Reading the interface of a ferredoxin minibinder

The target was a ferredoxin from Aerococcaceae, a member of a family of small iron-sulfur proteins that carry electrons.

Target sequence: MKFFVKTEKCIACGRCYLNYPDIFDSTDEGIAFVKETANEKDHTASRNVVYECPTRAIQMVEPDAQV

Starting binder, 94 residues: SKFHKSKKYKKIVKIFKKFYKKLVKNAKDKKKVKKAAEEFLKELRKEIEKNGLKDIDMDDIEKQIREKAEKGDFRELLETLFDLNIKIYFAIFN

This is the structural model for those sequences.
């Protein structure tokens, strides 16, 4: 399971990296990015972050998926 | 993108990040959370009024944040702040 942040869509609201600090971090300007360790987490609640992001900047791709 | 170049948005993000840091650090200390909330509200009101963001009802926002800070529910306060941050973004760029 891998998360990907489209940084151009991120509005620096803070929701993802404050709710899921094991997965996401932010730049000094508040732009979200995925931590290197996040790819090994299988956490059901963290999948909701895709829908919780106000601009849908976050995508989730399953390992070994067609993409 | 446009928000990276906006002085008003960058300053507002900084005000939110400052409060987020204090909330994370002091989540169990109601007095510190309430103090941080008052500082945040003062700074935010100044920027909202300075930038003419008429669609943002600061009196309602202050009421909500003060109530949730008094209640001590960290998660409810954070969700309120996220929703407010988002509302301000769209008021600036829409």
């Amino acid at each position: 399971m891998k998360f990907f942040v489209k940084t151009e869509k991120c509005i620096a609201c803070g929701r993802c990296y404050l709710n899921y600090p094991d997965i996401f971090d932010s730049t000094d300007e508040g732009i979200a990015f995925v931590k290197e360790t996040a790819n090994e987490k299988d956490h059901t609640a963290s999948r909701n972050v895709v829908y919780e992001c106000p601009t849908r900047a976050i995508q989730m791709v399953e390992p070994d998926a067609q993409v | 993108s446009k928000f990276h170049k906006s002085k008003k948005y960058k300053k507002i993000v900084k005000i939110f990040k400052k409060f987020y840091k204090k909330l994370v650090k002091n989540a169990k200390d109601k007095k510190k959370v309430k103090k941080a909330a008052e500082e945040f509200l003062k700074e935010l009101r100044k920027e909202i009024e300075k930038n003419g963001l008429k669609d943002i009802d600061m009196d309602d926002i202050e009421k909500q944040i003060r109530e949730k800070a008094e209640k001590g529910d960290f998660r409810e306060l954070l969700e309120t702040l996220f929703d407010l941050n988002i509302k301000i973004y769209f008021a600036i760029f829409n």

The site centered on the target's C10 to G14 loop and the helix bearing R15, L18 and N19, with D28 to I31, P54 and T55 nearby. The starting binder met it with helices 1 and 4. All structures and binding outcomes described here were computed rather than measured.

1. H4M and I86T together were predicted to favor binding. In the binder's N-terminal loop, H4 had made no lasting contact, whereas the greasier M4 lay against target E29 and I31. On helix 4, the smaller T86 kept target P54 and traded C13 for I11. Binder F3 also reached target I11 and binder R75 hydrogen-bonded to target N19, although binder N85 lost its hydrogen bonds to the target backbone. Neither change could be credited alone, and both were carried forward.

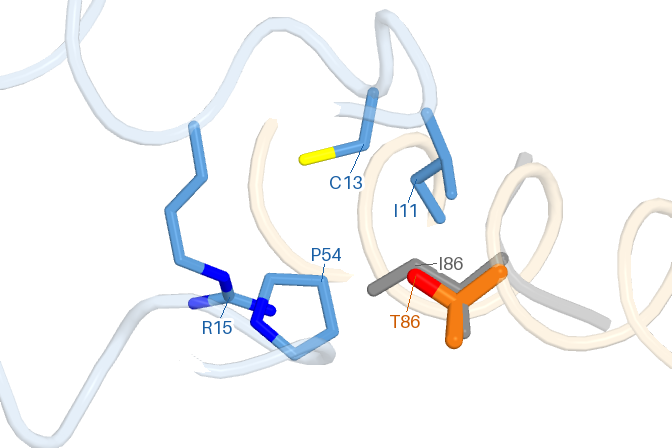
I86T near target I11, C13, R15 and P54, with the old side chain in gray, the new one in orange and target residues in blue. Dashes in these pictures mark polar contacts in a single prediction; a bond that most other predictions lack is treated as absent in the text.

2. Y9S with E79V was a predicted loss for binding. Y9, on helix 1, had hydrogen-bonded to the backbone of target I11, and E79, on helix 4, had formed a salt bridge with target R15. Neither replacement held on to the target. Serine was probably too short to span the gap, and valine had no charge to offer the arginine. The pair was dropped.

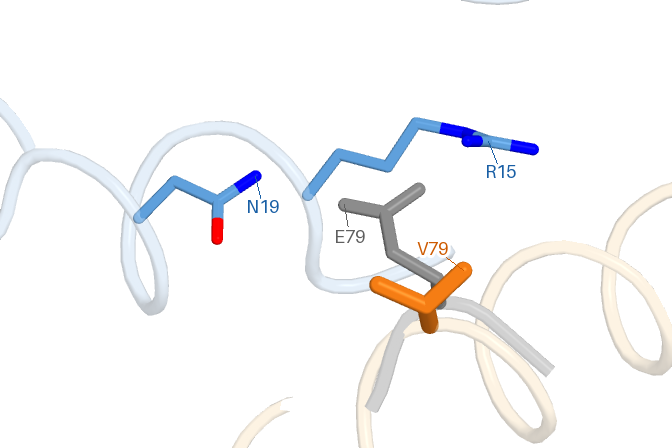
E79V with target R15 and N19.

3. The modelled effect of Y20K and D60E on binding was neutral. On helix 1, K20 preserved the tyrosine's hydrogen bond to the backbone of target C13 and its contact with L18, though it no longer nestled against C13. Lysine's long carbon chain and donor tip may have stood in for much of what tyrosine did. Binder L78 also met target L18, while position 60, on helix 3, stayed out of the interface. The running best was unchanged.

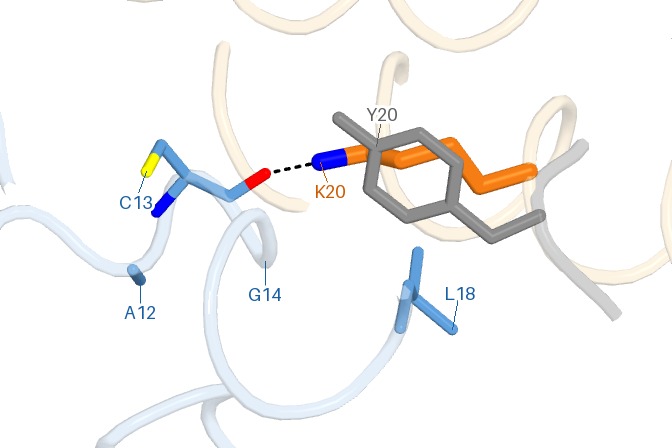
Y20K with target A12, C13, G14 and L18.

4. The binder bearing R75Y and F82Q underperformed the running best in the prediction. Both changes were on helix 4. Y75 gave up the arginine's hydrogen bond to target N19. F82 had covered target G14, R15 and L18, but Q82 reached only G14 and R15. A polar amide was plausibly a poor substitute for a ring beside leucine, though either change could have been responsible. Neither was kept.

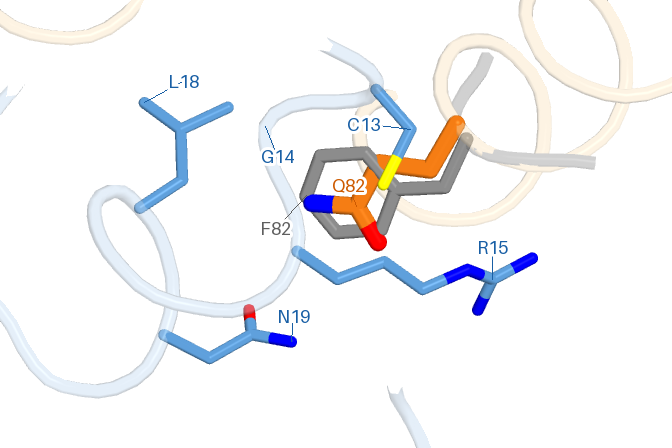
F82Q with target C13, G14, R15, L18 and N19.

5. Engineered into the running best, K17L and E70K were predicted to tighten binding. K17, on helix 1, had only grazed target S26, T27, D28 and G30, whereas L17 settled against E29 and G30. Even beside acidic residues, a compact nonpolar side chain may fit better than a flexible lysine, since glycine leaves the backbone accessible. Position 70, on helix 3, made no contact either way, although its charge reversal could have helped indirectly. Both changes were kept.

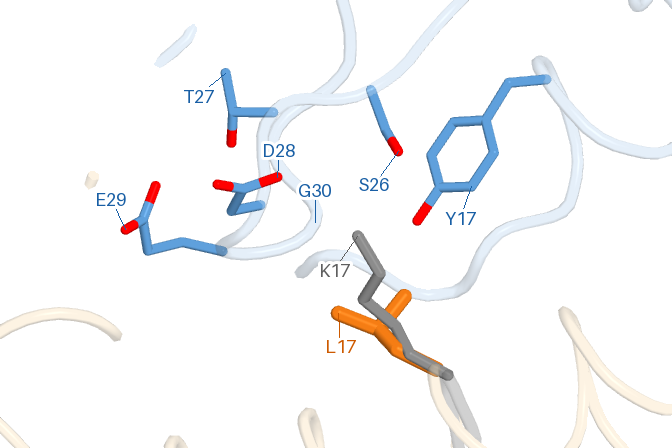
K17L with target Y17 and S26 through G30.

6. With F3Y and F82G, the complex was expected to form far less readily. In the N-terminal loop, F3 had touched target C10, I11, A12 and I31, while Y3 retained only I11. G82 merely skimmed target C13 and R15, and binder E79 lost its salt bridge to R15. Glycine removed the ring that had covered target G14 and L18, and it also tends to destabilize helices, making it a likely contributor. The variant was discarded.

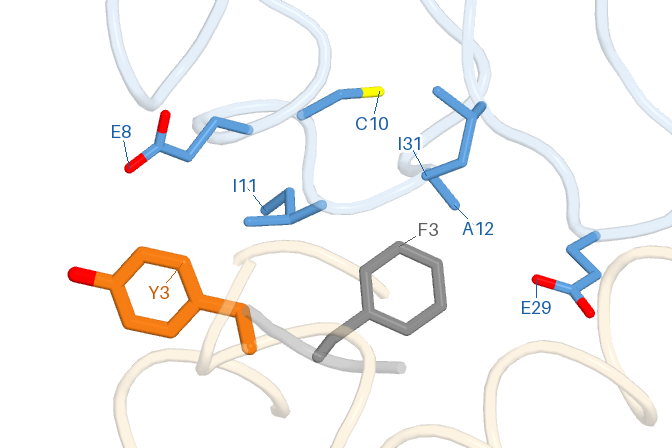
F3Y with target E8, C10, I11, A12, E29 and I31.

7. V13S and E79M were computed to disfavor binding. V13, on helix 1, had rested on target A12, a nonpolar pairing that the smaller, polar serine reduced to a glancing touch. Uncharged M79 lost the bridge to target R15 and only brushed N19. Binder F3 and M4 also shed contacts, and new ones from F3 to target K9 and from binder Y89 to target T55 apparently did not compensate. The running best stood.

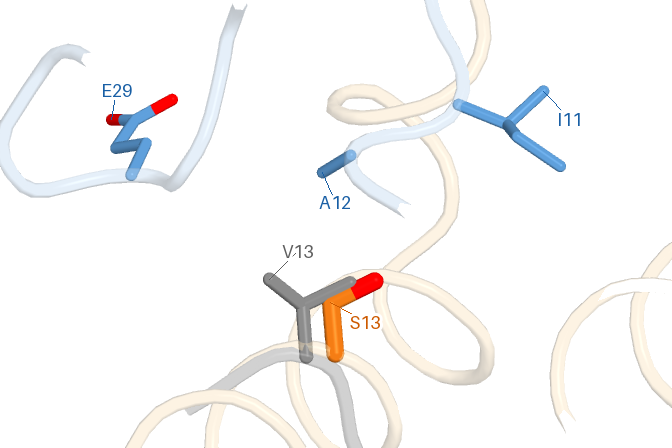
V13S with target I11, A12 and E29.

8. R75Q with D83W, both on helix 4, was binding-neutral in the model. Q75 maintained the hydrogen bond to target N19, which an amide can supply without a charge. W83 gave up the aspartate's salt bridge and made only faint contact with target R15. That bridge therefore looked dispensable here, perhaps because binder E79 was still available to pair with the arginine. The changes were not adopted.

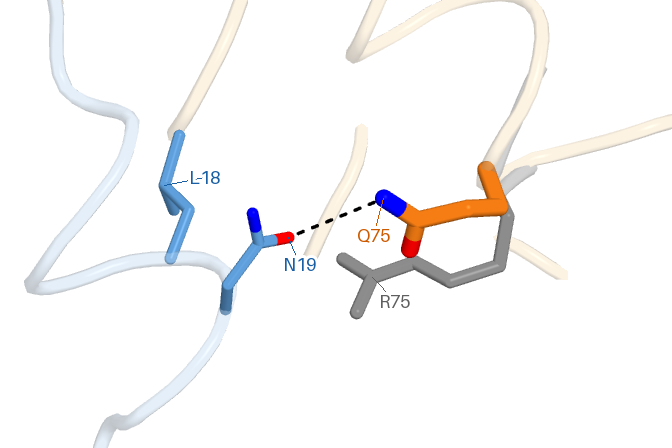
R75Q with target L18 and N19.

9. The predicted effect of E79Y and N85D was negative. Like valine and methionine before it, tyrosine at position 79 could not bridge to target R15, and it only skirted N19. Further along helix 4, D85 touched target C13 just as the asparagine had, but brought a charge that may have been costly to bury. Binder T86 gained a hydrogen bond to target R15, yet the pair was set aside.

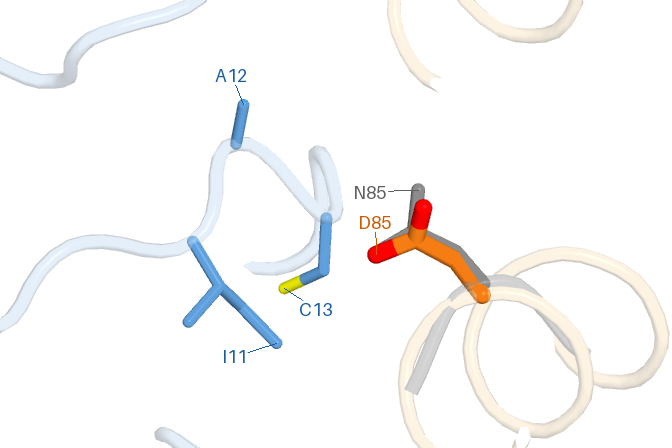
N85D with target I11, A12 and C13.

10. The binder bearing F82L and Y89R fell far short of the running best in predicted binding. L82 kept target G14 and R15 but missed L18, suggesting that being hydrophobic was not enough without phenylalanine's reach. Near the end of helix 4, R89 still lay against target I11, but placed a charge beside that nonpolar side chain. The whole binder shifted, and despite new contacts from its S1 and M4, its F3 lost target C10, A12 and I31. Neither change was retained.

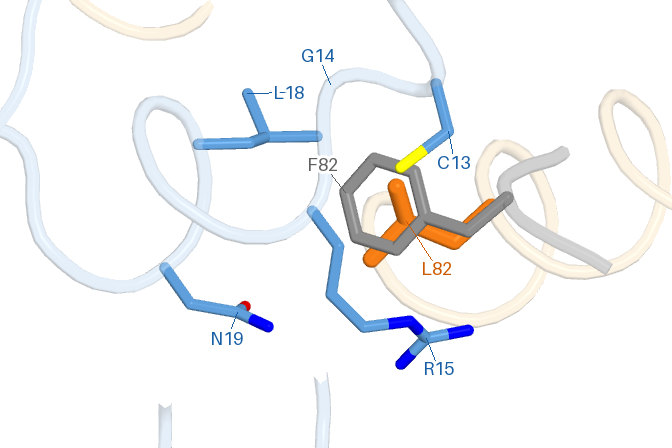
F82L with target C13, G14, R15, L18 and N19.

11. Introduced into the running best, K2N and F3A strengthened modelled binding. K2 had hardly reached target E8, whereas N2 made a backbone-to-backbone hydrogen bond with it. A3 kept only target I11 among the phenylalanine's partners, and binder Y89 added target T55. Because the new bond involved main-chain atoms, the benefit may have come from how the N-terminal loop lay, with a small residue at position 3 letting it settle. Both changes joined the running best.

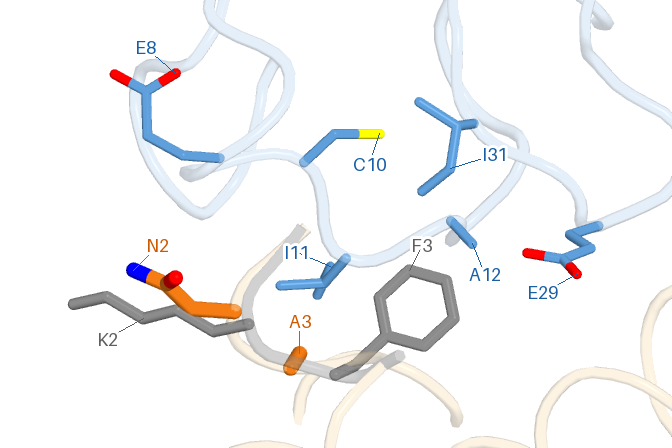
F3A and K2N with target E8, C10, I11, A12, E29 and I31.

12. Given Y9M and Y20T, the binder was predicted to form its complex much less readily. Y9 had both leaned on target I11 and hydrogen-bonded to its backbone, and M9 did neither. T20 kept target L18 but lost C13, backbone hydrogen bond included. Binder S1 and Y89 also let go of target I31 and T55, respectively. Methionine lacks a hydroxyl and threonine holds its own close to the helix, so the variant probably removed both of helix 1's polar anchors. It was discarded.

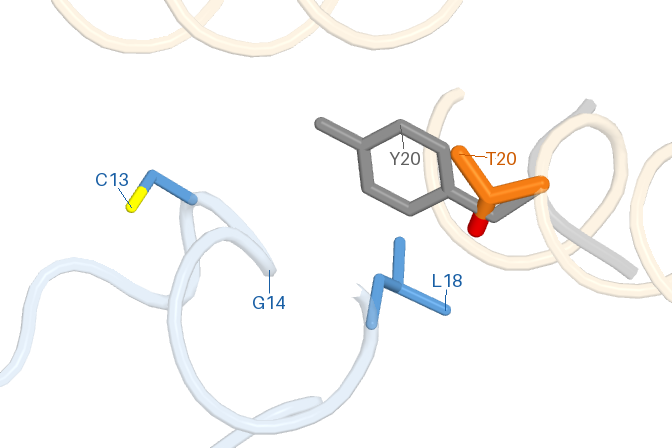
Y20T with target C13, G14 and L18.

13. K35E and I48V had a neutral influence on predicted binding. Both positions were on helix 2, and neither engaged the target before or after. Reversing a charge and trimming a methyl group away from the interface seemed to matter little, and the running best stayed as it was.

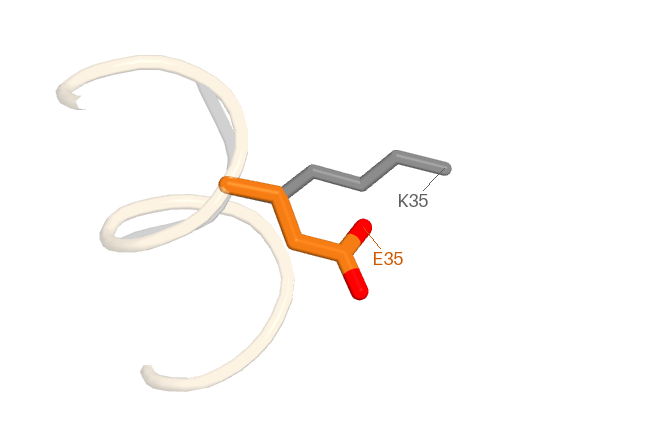
K35E, with no target residue close enough to be drawn.

14. D55E with I65V was computed to be binding-neutral. Position 55 sat in a binder loop and position 65 on helix 3, both out of contact with the target. Each swap conserved the side chain's chemistry and altered its size by a single carbon. They were not carried forward.

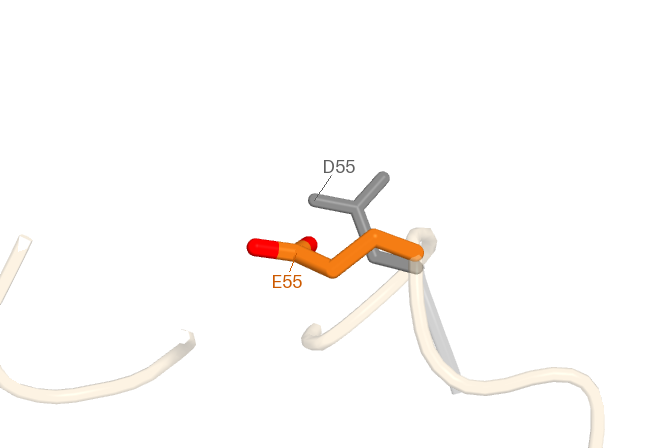
D55E, with no target residue near enough to show.

15. The effect of A3P and Y20K on modelled binding was negative. P3 still touched target I11, and binder N2 and M4 picked up contacts, but N2 lost its backbone hydrogen bond to target E8, and binder S1 released target C10 and I31. K20 kept its hydrogen bond to target C13 without the tyrosine's close fit against C13 and L18. Since Y20K had been tolerated in variant 3, proline's rigid backbone was the likelier cause, though lysine also made less contact this time. Both were dropped.

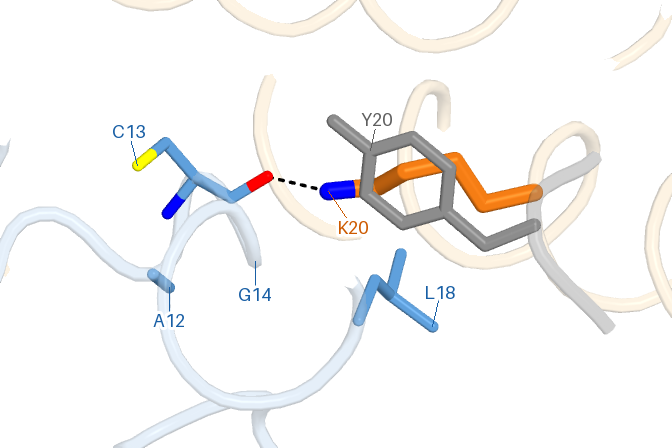
Y20K with target A12, C13, G14 and L18.

16. The binder bearing M4Q and Y20F was predicted to underperform the running best by a wide margin. M4 had by then only brushed target A12, E29 and I31, and Q4 lost even that. F20 still covered target C13 and L18 but, lacking a hydroxyl, could not hydrogen-bond to the C13 backbone. Binder S1 and N2 also lost their holds on the target. The missing hydroxyl and the loosened N-terminus could each have contributed, and neither change was kept.

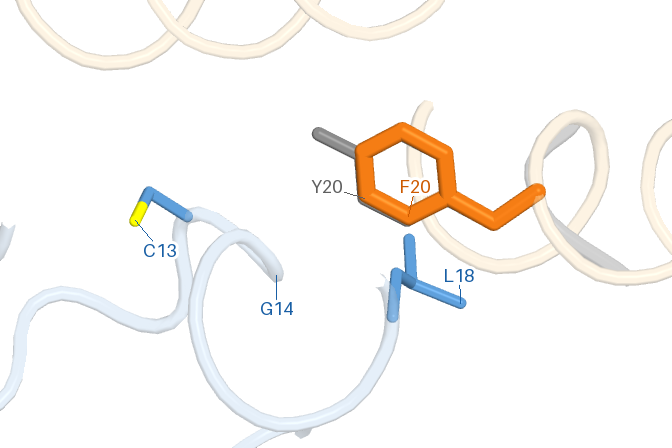
Y20F with target C13, G14 and L18.

The best design overall was variant 11, which carried K2N, F3A, H4M, K17L, E70K and I86T. Its predicted binding was far better than that of the starting binder, and its interface was modelled with confidence.

Final binder: SNAMKSKKYKKIVKIFLKFYKKLVKNAKDKKKVKKAAEEFLKELRKEIEKNGLKDIDMDDIEKQIREKAKKGDFRELLETLFDLNTKIYFAIFN

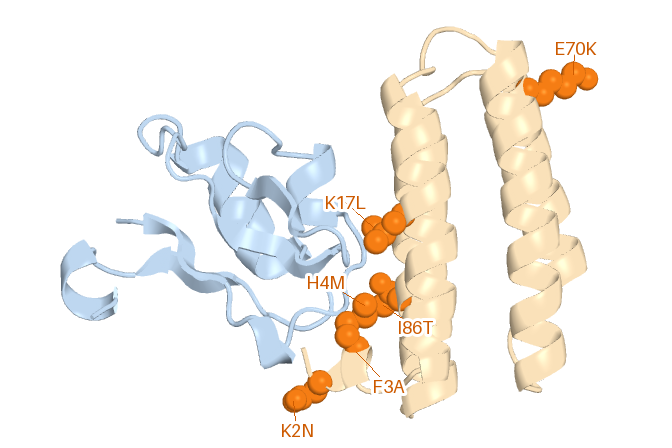
The whole final complex, with the target in pale blue, the binder in pale orange and side chains that differ from the start as orange spheres.

Because changes came in pairs, the preferences at single positions remained inferences. On helix 1, the predictions favored long hydrogen-bond donors reaching the target's backbone: Y9 to target I11, and Y20 to target C13, where lysine was a partial substitute. Between them, they favored nonpolar V13 against target A12 and L17 against target E29 and G30.

On helix 4, they favored an acid at position 79 for target R15, a phenylalanine at 82 spanning target G14, R15 and L18, neutral N85 beside target C13, small T86 by target P54, and aromatic Y89 over target I11 and T55. D83 appeared more replaceable than E79. At the N-terminus, they favored S1, N2 and a small A3, with hydrogen bonds to the backbone of target C10 and E8, followed by M4.

The features that went with weaker predicted binding, and so were best avoided, were losing the charge at binder position 79, shrinking 82, removing the long donors at 9 or 20, placing serine at 13 or proline at 3, and adding charge at 85 or 89.